# Nanobody substitutions against translationally-controlled tumor protein homolog 1

The target is translationally-controlled tumor protein homolog 1.

Target sequence: MRVFKDIVGYSHDELCSDAYPMTEINNGLIYEVQAKMVTIDLDVKVNTGANAASEETEEDEGVDNAGSKQVINVVDAMRLVETSFDKKSYTGYIKAYMKEVLAKLADNNPSRVDAFKKDAADFVKSVLGKFDEYKFYTGENMDADGHVALMYYKPGEVDPIFLYFKDGLESVKY

Starting nanobody, numbered sequentially along the chain: QVQLVETGGGLVQPGGSLRLSCTASGFTFDEYFMTWYRQAPGKQRELVAVISSSGGHTNYTDSVRGRFTISRDNTKNMVYLQMNSLKPEDTAVYYCNVGESDSWGQGTQVTVSS

Predicted complex (target, then binder):
Amino acid sequence: MRVFKDIVGYSHDELCSDAYPMTEINNGLIYEVQAKMVTIDLDVKVNTGANAASEETEEDEGVDNAGSKQVINVVDAMRLVETSFDKKSYTGYIKAYMKEVLAKLADNNPSRVDAFKKDAADFVKSVLGKFDEYKFYTGENMDADGHVALMYYKPGEVDPIFLYFKDGLESVKY
Amino acid sequence: QVQLVETGGGLVQPGGSLRLSCTASGFTFDEYFMTWYRQAPGKQRELVAVISSSGGHTNYTDSVRGRFTISRDNTKNMVYLQMNSLKPEDTAVYYCNVGESDSWGQGTQVTVSS
Repeated sequence: MRVFKDIVGYSHDELCSDAYPMTEINNGLIYEVQAKMVTIDLDVKVNTGANAASEETEEDEGVDNAGSKQVINVVDAMRLVETSFDKKSYTGYIKAYMKEVLAKLADNNPSRVDAFKKDAADFVKSVLGKFDEYKFYTGENMDADGHVALMYYKPGEVDPIFLYFKDGLESVKY
Repeated sequence: QVQLVETGGGLVQPGGSLRLSCTASGFTFDEYFMTWYRQAPGKQRELVAVISSSGGHTNYTDSVRGRFTISRDNTKNMVYLQMNSLKPEDTAVYYCNVGESDSWGQGTQVTVSS
């Protein structure tokens, strides 16, 4: 199993793994991860010995429906945290983020730089064109300058898709 | 060396407001995201709010979302936490931090009691 870690910012959060269906799209710019809505048993969560009182997902359930709750498997497993943007704030964020990724590419894989610039610009333009269709997730430590994954649903589907910038990640085999 | 000085804490009644300030030095302030943490007696330090290096992107833990607002002034090397609709559960020592560094200030005490 390979785990993919943020290489931007200081948190180096674990953001995804190949335990979930993963493909490359957009000329190798993007990892596309197929996630799934799953029901978890609150008794099982307590039985694992996890500190349920310190987990944000435990606080969000409303507690009126004891016994189970629905979560996105990738979000639960990687402890991803939803964040929000408007178009202006996302544009500012993504420009700064892409600059950091480009700096790393210039040092480590300079032949990749021109393709990344073009493909990232095209991808960001498409995101801004359908901005309201996306949700945004950070890693567990909420690094506000780090990698922000995108999430969306295909029309009529309940299982979300996560999009990650491949060049902003490094993988570690476990 | 990183130096962080928190001010603005105090005693308030439930439903009250406070504004915390953090003065930062010893690093290039506008290159790092800033974080507020809090620690209640006998509990572990917990993340409260984060703000990006530019100030354009923020996030909050669910227990404070909609009540607290983080902001920064990069010309003054300051980060702020506006705390509204305070609850007894918000009673803690509040700390700012640069990214996730191990350098901590003394913190500022916030006490919410009826």

All structures and binding effects described here are computed rather than measured.

## F33R

With F33R in CDR1, predicted affinity is lower than for the starting design. The binder's F33 rests against target D143, and its backbone hydrogen-bonds to target D145. Arginine might seem a natural partner for this acidic loop, but the mutant cannot be placed reliably, so no contacts explain the loss. The starting design remains the running best.

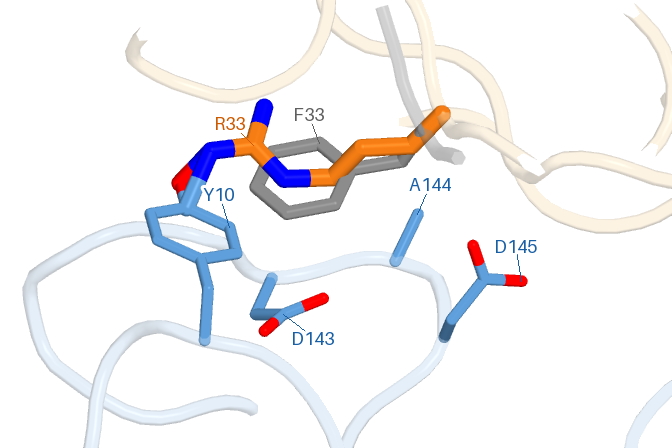
F33R beside target Y10, D143, A144 and D145, with the old side chain gray, the new one orange and target residues blue. The close-ups each come from a single predicted structure, whose polar contacts are dashed; the text goes by what most predictions agree on, which may be fewer bonds.

## S52L and G56S

The mutant combining S52L and G56S in CDR2 is predicted to bind far more weakly. In the running best, S52 sits against target A144, while G56 only grazes target S89. The mutant's binding position is uncertain. Leucine may be too bulky for the space serine occupies, though this pair alone cannot assign the loss to either substitution.

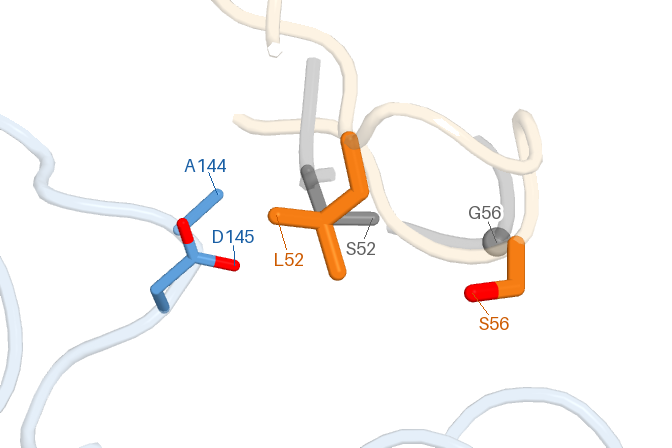
S52L and G56S, with target A144 and D145.

## G56S

G56S alone makes the modelled interaction weaker. The binder's glycine has only a marginal contact with target S89, and the serine mutant has no dependable placement, leaving the cause unclear. The loss is smaller than the double mutant's, which suggests that S52L adds a penalty of its own. Neither substitution is kept.

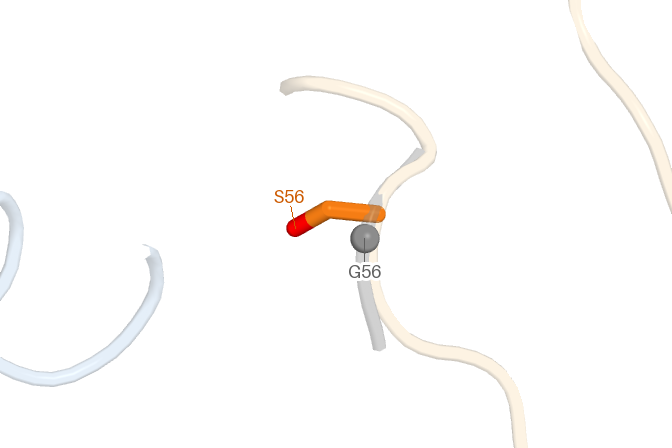
G56S, with no target residue near enough to be drawn.

## F33Q and E100G

Together, F33Q in CDR1 and E100G in CDR3 raise predicted affinity. Where F33 lay against target D143, Q33 lies against target Y10 and hydrogen-bonds to the backbone of target A144. G100 gives up the glutamate's contacts with target S11 and N141 and just brushes Y10.

The nanobody also shifts. Its L47 gains contact with target N141, and its N59 trades a hydrogen bond to the backbone of target E82 for one to that of M142. Binder Y32 stops packing against target Y10, and binder S53 loses a hydrogen bond to target D145.

A neutral amide may suit the polar loop, and removing a negative charge may help near an acidic surface, but the two effects cannot be separated. Both substitutions enter the running best.

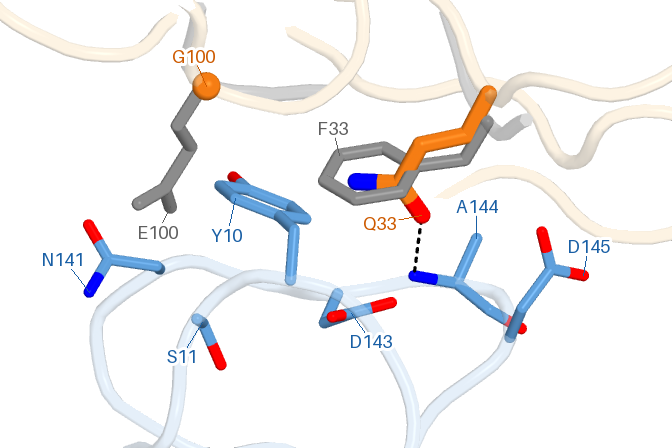
F33Q and E100G, with target Y10, S11, N141, D143, A144 and D145.

## S53G and N59M

When S53G and N59M are made in CDR2, predicted affinity falls sharply. Binder S53 now hardly reaches target D145, whereas binder N59 hydrogen-bonds to target T83 and the backbone of M142, and also packs against M142. The mutant's arrangement is unresolved. Methionine cannot reproduce the amide's hydrogen bonds, a plausible cause, although a glycine at 53 could also loosen the loop. Both are discarded.

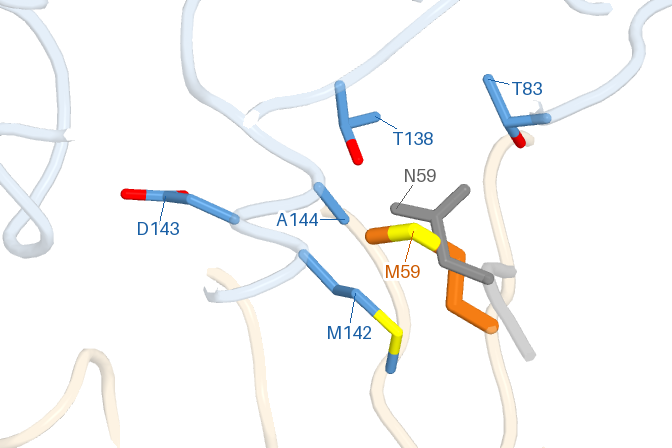
N59M, with target T83, T138, M142, D143 and A144.

## V50L

With V50L in CDR2, the modelled interaction gets much weaker. Valine and leucine both contact target M142, so the contacts alone do not explain the drop. The fit against this methionine may depend on valine's short, beta-branched shape. The running best keeps V50.

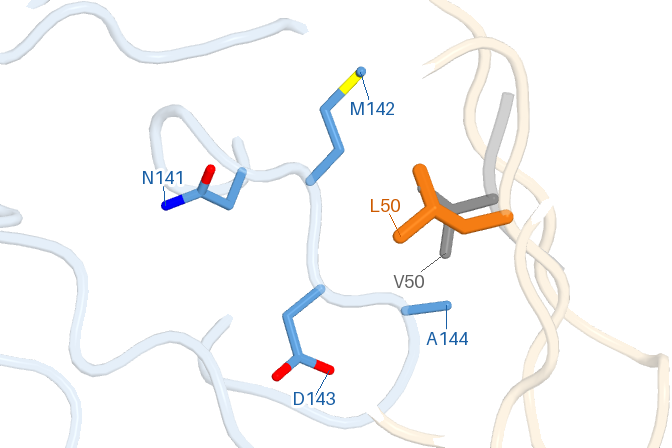
V50L, with target N141, M142, D143 and A144.

## H57V

The CDR2 mutant H57V is predicted to bind more tightly. Histidine hydrogen-bonds to target T83 and the backbone of A144 while lying against F85 and A144. Valine forgoes those bonds, retains both packing partners and adds Y93, in a target helix. Elsewhere, binder Q33 gains packing against target A144 and a hydrogen bond to D145, and framework R65 meets target E82.

A compact hydrophobic side chain seems to suit this largely nonpolar patch, and may let neighboring binder residues settle closer. H57V joins F33Q and E100G in the running best.

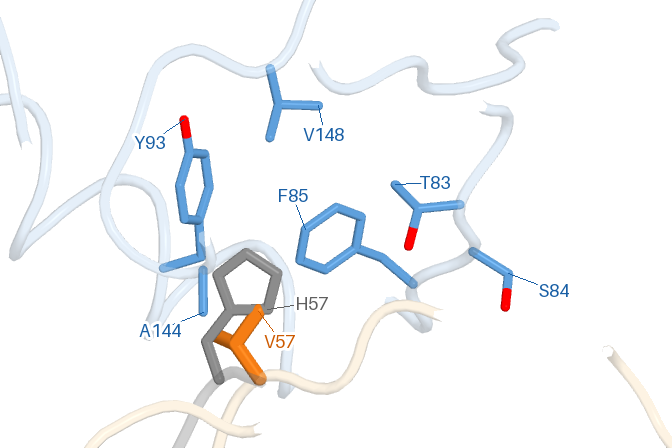
H57V, with target T83, F85, Y93 and A144 among the surrounding residues.

## Q33L

Q33L gives a far lower predicted affinity. In the running best, Q33 hydrogen-bonds to target D143, D145 and the backbone of A144, and lies against Y10 and A144. Leucine is similar in size, but its side chain cannot form hydrogen bonds. Losing that network is the likely cause, though the mutant yields no trustworthy complex to inspect. Q33 stays.

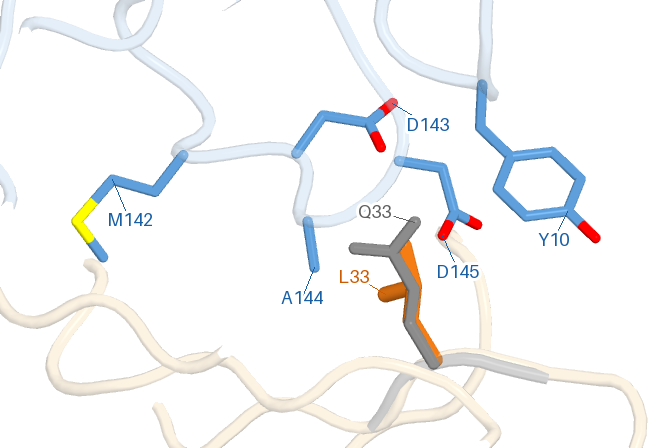
Q33L laid onto the earlier design's pose, with target Y10, M142, D143, A144 and D145.

## V57F

With V57F, the nanobody is predicted to bind much more weakly. Phenylalanine keeps valine's contacts with target F85 and A144, but touches T83 in place of Y93. The binder shifts, breaking the hydrogen bond from its N59 to the backbone of target M142 and separating its R65 from target E82. The ring is probably too large to fit without displacing the rest of the interface, and V57 is retained.

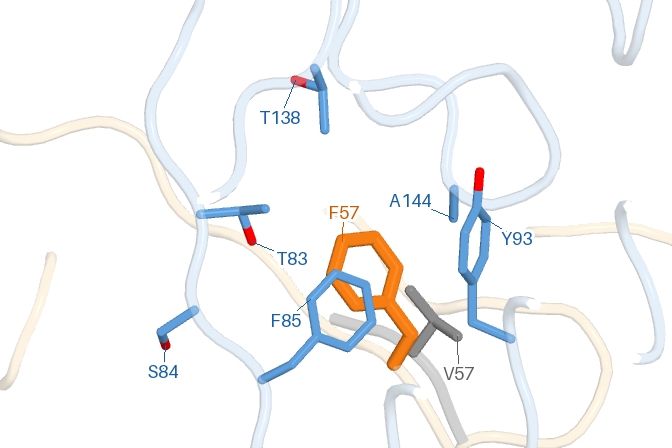
V57F, with target T83, S84, F85, Y93, T138 and A144.

## G99V

G99V in CDR3 strengthens the modelled interaction. Glycine scarcely reaches target Y10, whereas valine packs against it, and binder Q33 gains packing against target D145. The added methyl groups plausibly give the tyrosine ring a nonpolar surface to rest on. The running best now carries F33Q, H57V, G99V and E100G.

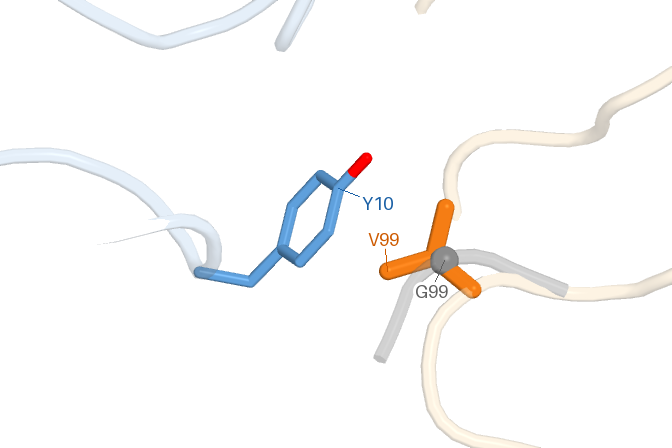
G99V beside target Y10.

## I51T

I51T in CDR2 leaves predicted affinity essentially unchanged. Isoleucine and threonine each make only glancing contact with target A144, so the change in polarity probably matters little to the interface. The substitution is not carried forward.

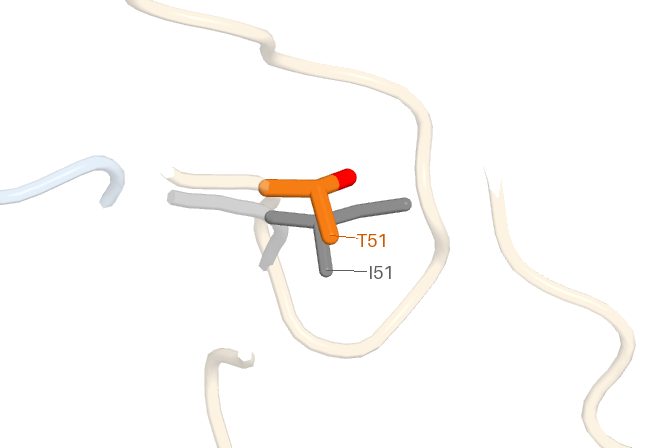
I51T, with no target residue close enough to be shown.

## V57G and V99T

Combining V57G with V99T makes the modelled interaction far weaker. In the running best, V57 lies against target Y93 and A144, and V99 against target Y10. The mutant has no well-defined position on the target. Glycine removes one nonpolar side chain, and threonine replaces a methyl of the other with a hydroxyl, so lost hydrophobic packing at either site or both could be responsible. Both valines are kept.

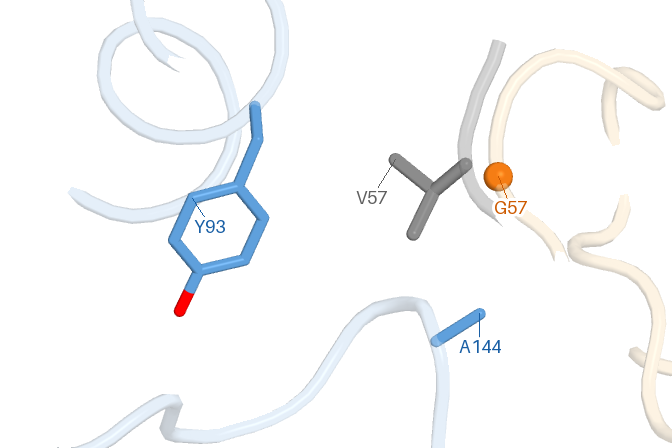
V57G, with target Y93 and A144.

## G56T

The G56T mutant is predicted to bind about as tightly as the running best. Glycine skims target S89, and threonine makes no consistent target contact. Binder position 56 therefore seems to accept a side chain in this background, and the contacts do not explain why serine is costly in the starting design. G56 stays.

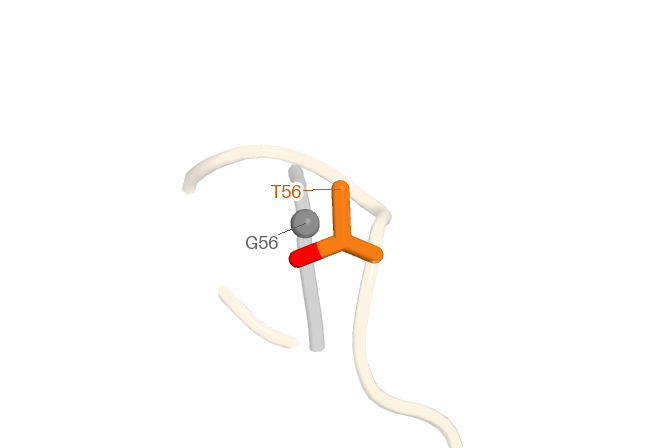
G56T, with no target residue near enough to appear.

## V50P

V50P lowers predicted affinity by a wide margin. Proline still contacts target M142, as valine does, but binder N59 loses its hydrogen bonds to target T83 and the M142 backbone, and binder R65 no longer packs against target E82. Proline restricts the backbone and lacks an amide hydrogen, so it may distort the strand that helps position N59. The running best is unchanged.

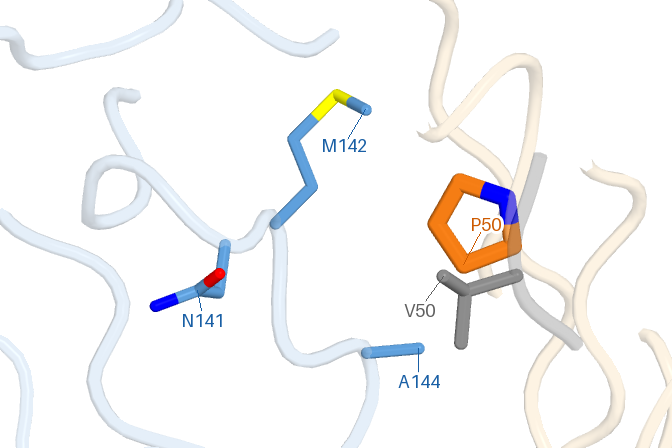
V50P, with target N141, M142 and A144.

## Q33I

The Q33I mutant is predicted to bind far more weakly. Glutamine touches target Y10, A144 and D145 and hydrogen-bonds along the D143 to D145 stretch, while the isoleucine mutant cannot be positioned with any certainty. As with leucine, a hydrocarbon side chain appears unable to stand in for the amide beside this acidic loop. Q33 is retained.

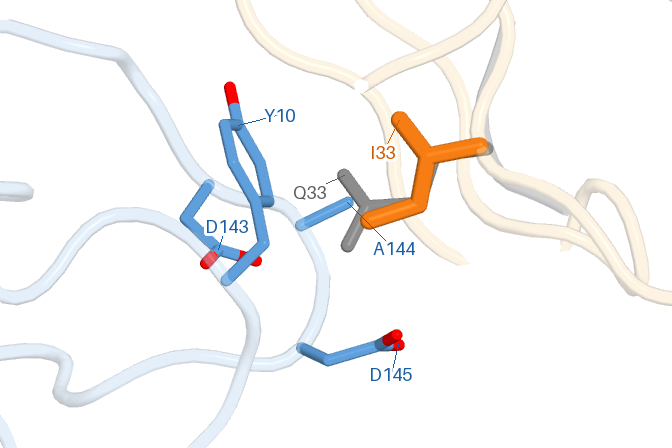
Q33I laid onto the earlier design's pose, with target Y10, D143, A144 and D145.

## V57M

With V57M, the modelled interaction gets much weaker. Valine fits against target Y93 and A144, but where the methionine mutant sits is uncertain. Taken with V57F, this suggests that hydrophobicity is not enough and that the site favors a short nonpolar side chain over a long one. V57 stays.

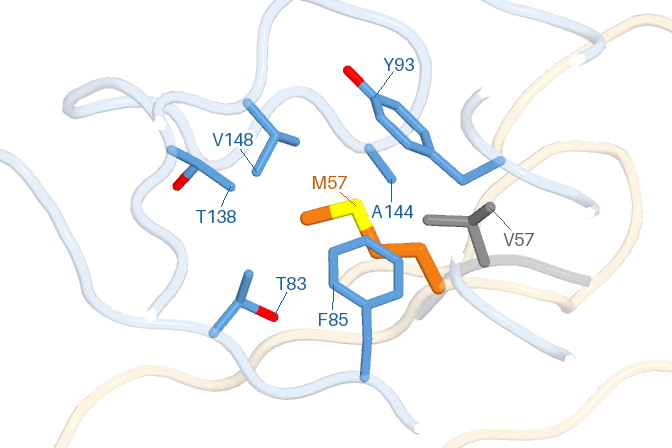
V57M, with target T83, F85, Y93, T138, A144 and V148.

## N59L

With N59L, predicted affinity is far lower. Asparagine hydrogen-bonds to target T83 and the M142 backbone, whereas leucine only packs, against target T83, T138, M142 and A144. Binder Q33 and V57 lose packing against target D145 and A144, respectively, and the backbone of binder T58 loses its hydrogen bond to target T83. Binder D62 also comes close to the like-charged target E82. The broader nonpolar contact apparently cannot replace bonds that keep the surfaces aligned, and N59 is kept.

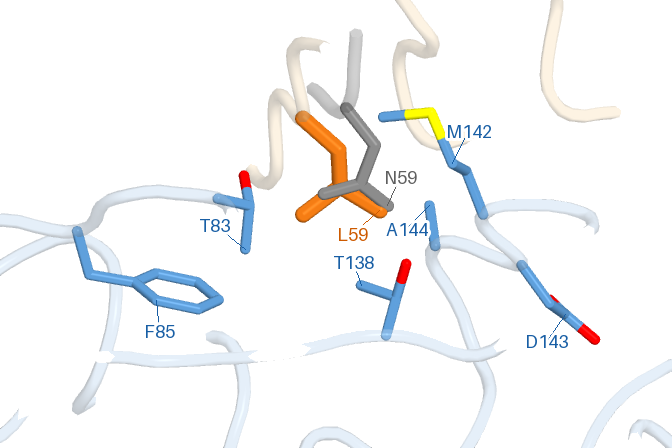
N59L, with target T83, F85, T138, M142, D143 and A144.

## F33Q, H57V, G99V and E100G together

The best design overall carries F33Q, H57V, G99V and E100G. It is predicted to bind far more tightly than the starting nanobody, and its interface is modelled with confidence.

Final sequence: QVQLVETGGGLVQPGGSLRLSCTASGFTFDEYQMTWYRQAPGKQRELVAVISSSGGVTNYTDSVRGRFTISRDNTKNMVYLQMNSLKPEDTAVYYCNVVGSDSWGQGTQVTVSS

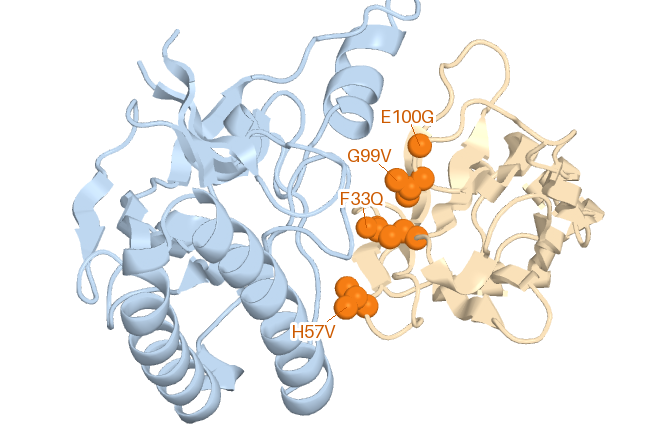
The whole final complex, with the target pale blue, the binder pale orange and side chains that differ from the start as orange spheres.

## What this target wants from a binder

Along the target's N141 to D145 loop, the predictions favor neutral amides that can hydrogen-bond. Binder Q33 engages target D143, D145 and the A144 backbone, while binder N59 bridges target T83 and the M142 backbone.

They also favor compact hydrophobic side chains: binder V50 against target M142, V57 against target Y93 and A144, and V99 against target Y10. In support, binder L47 and T61 flank target M142, the backbone of binder T58 bonds to target T83, and binder R65 forms a salt bridge with target E82. Glycine at binder position 100 is supported only in combination with F33Q.

The predictions argue against arginine or aliphatic residues at binder position 33, leucine or proline at 50, phenylalanine or methionine at 57, leucine at 59 and probably leucine at 52. The substitutions tried at 51 and 56, at the interface's edge, offer no predicted gain.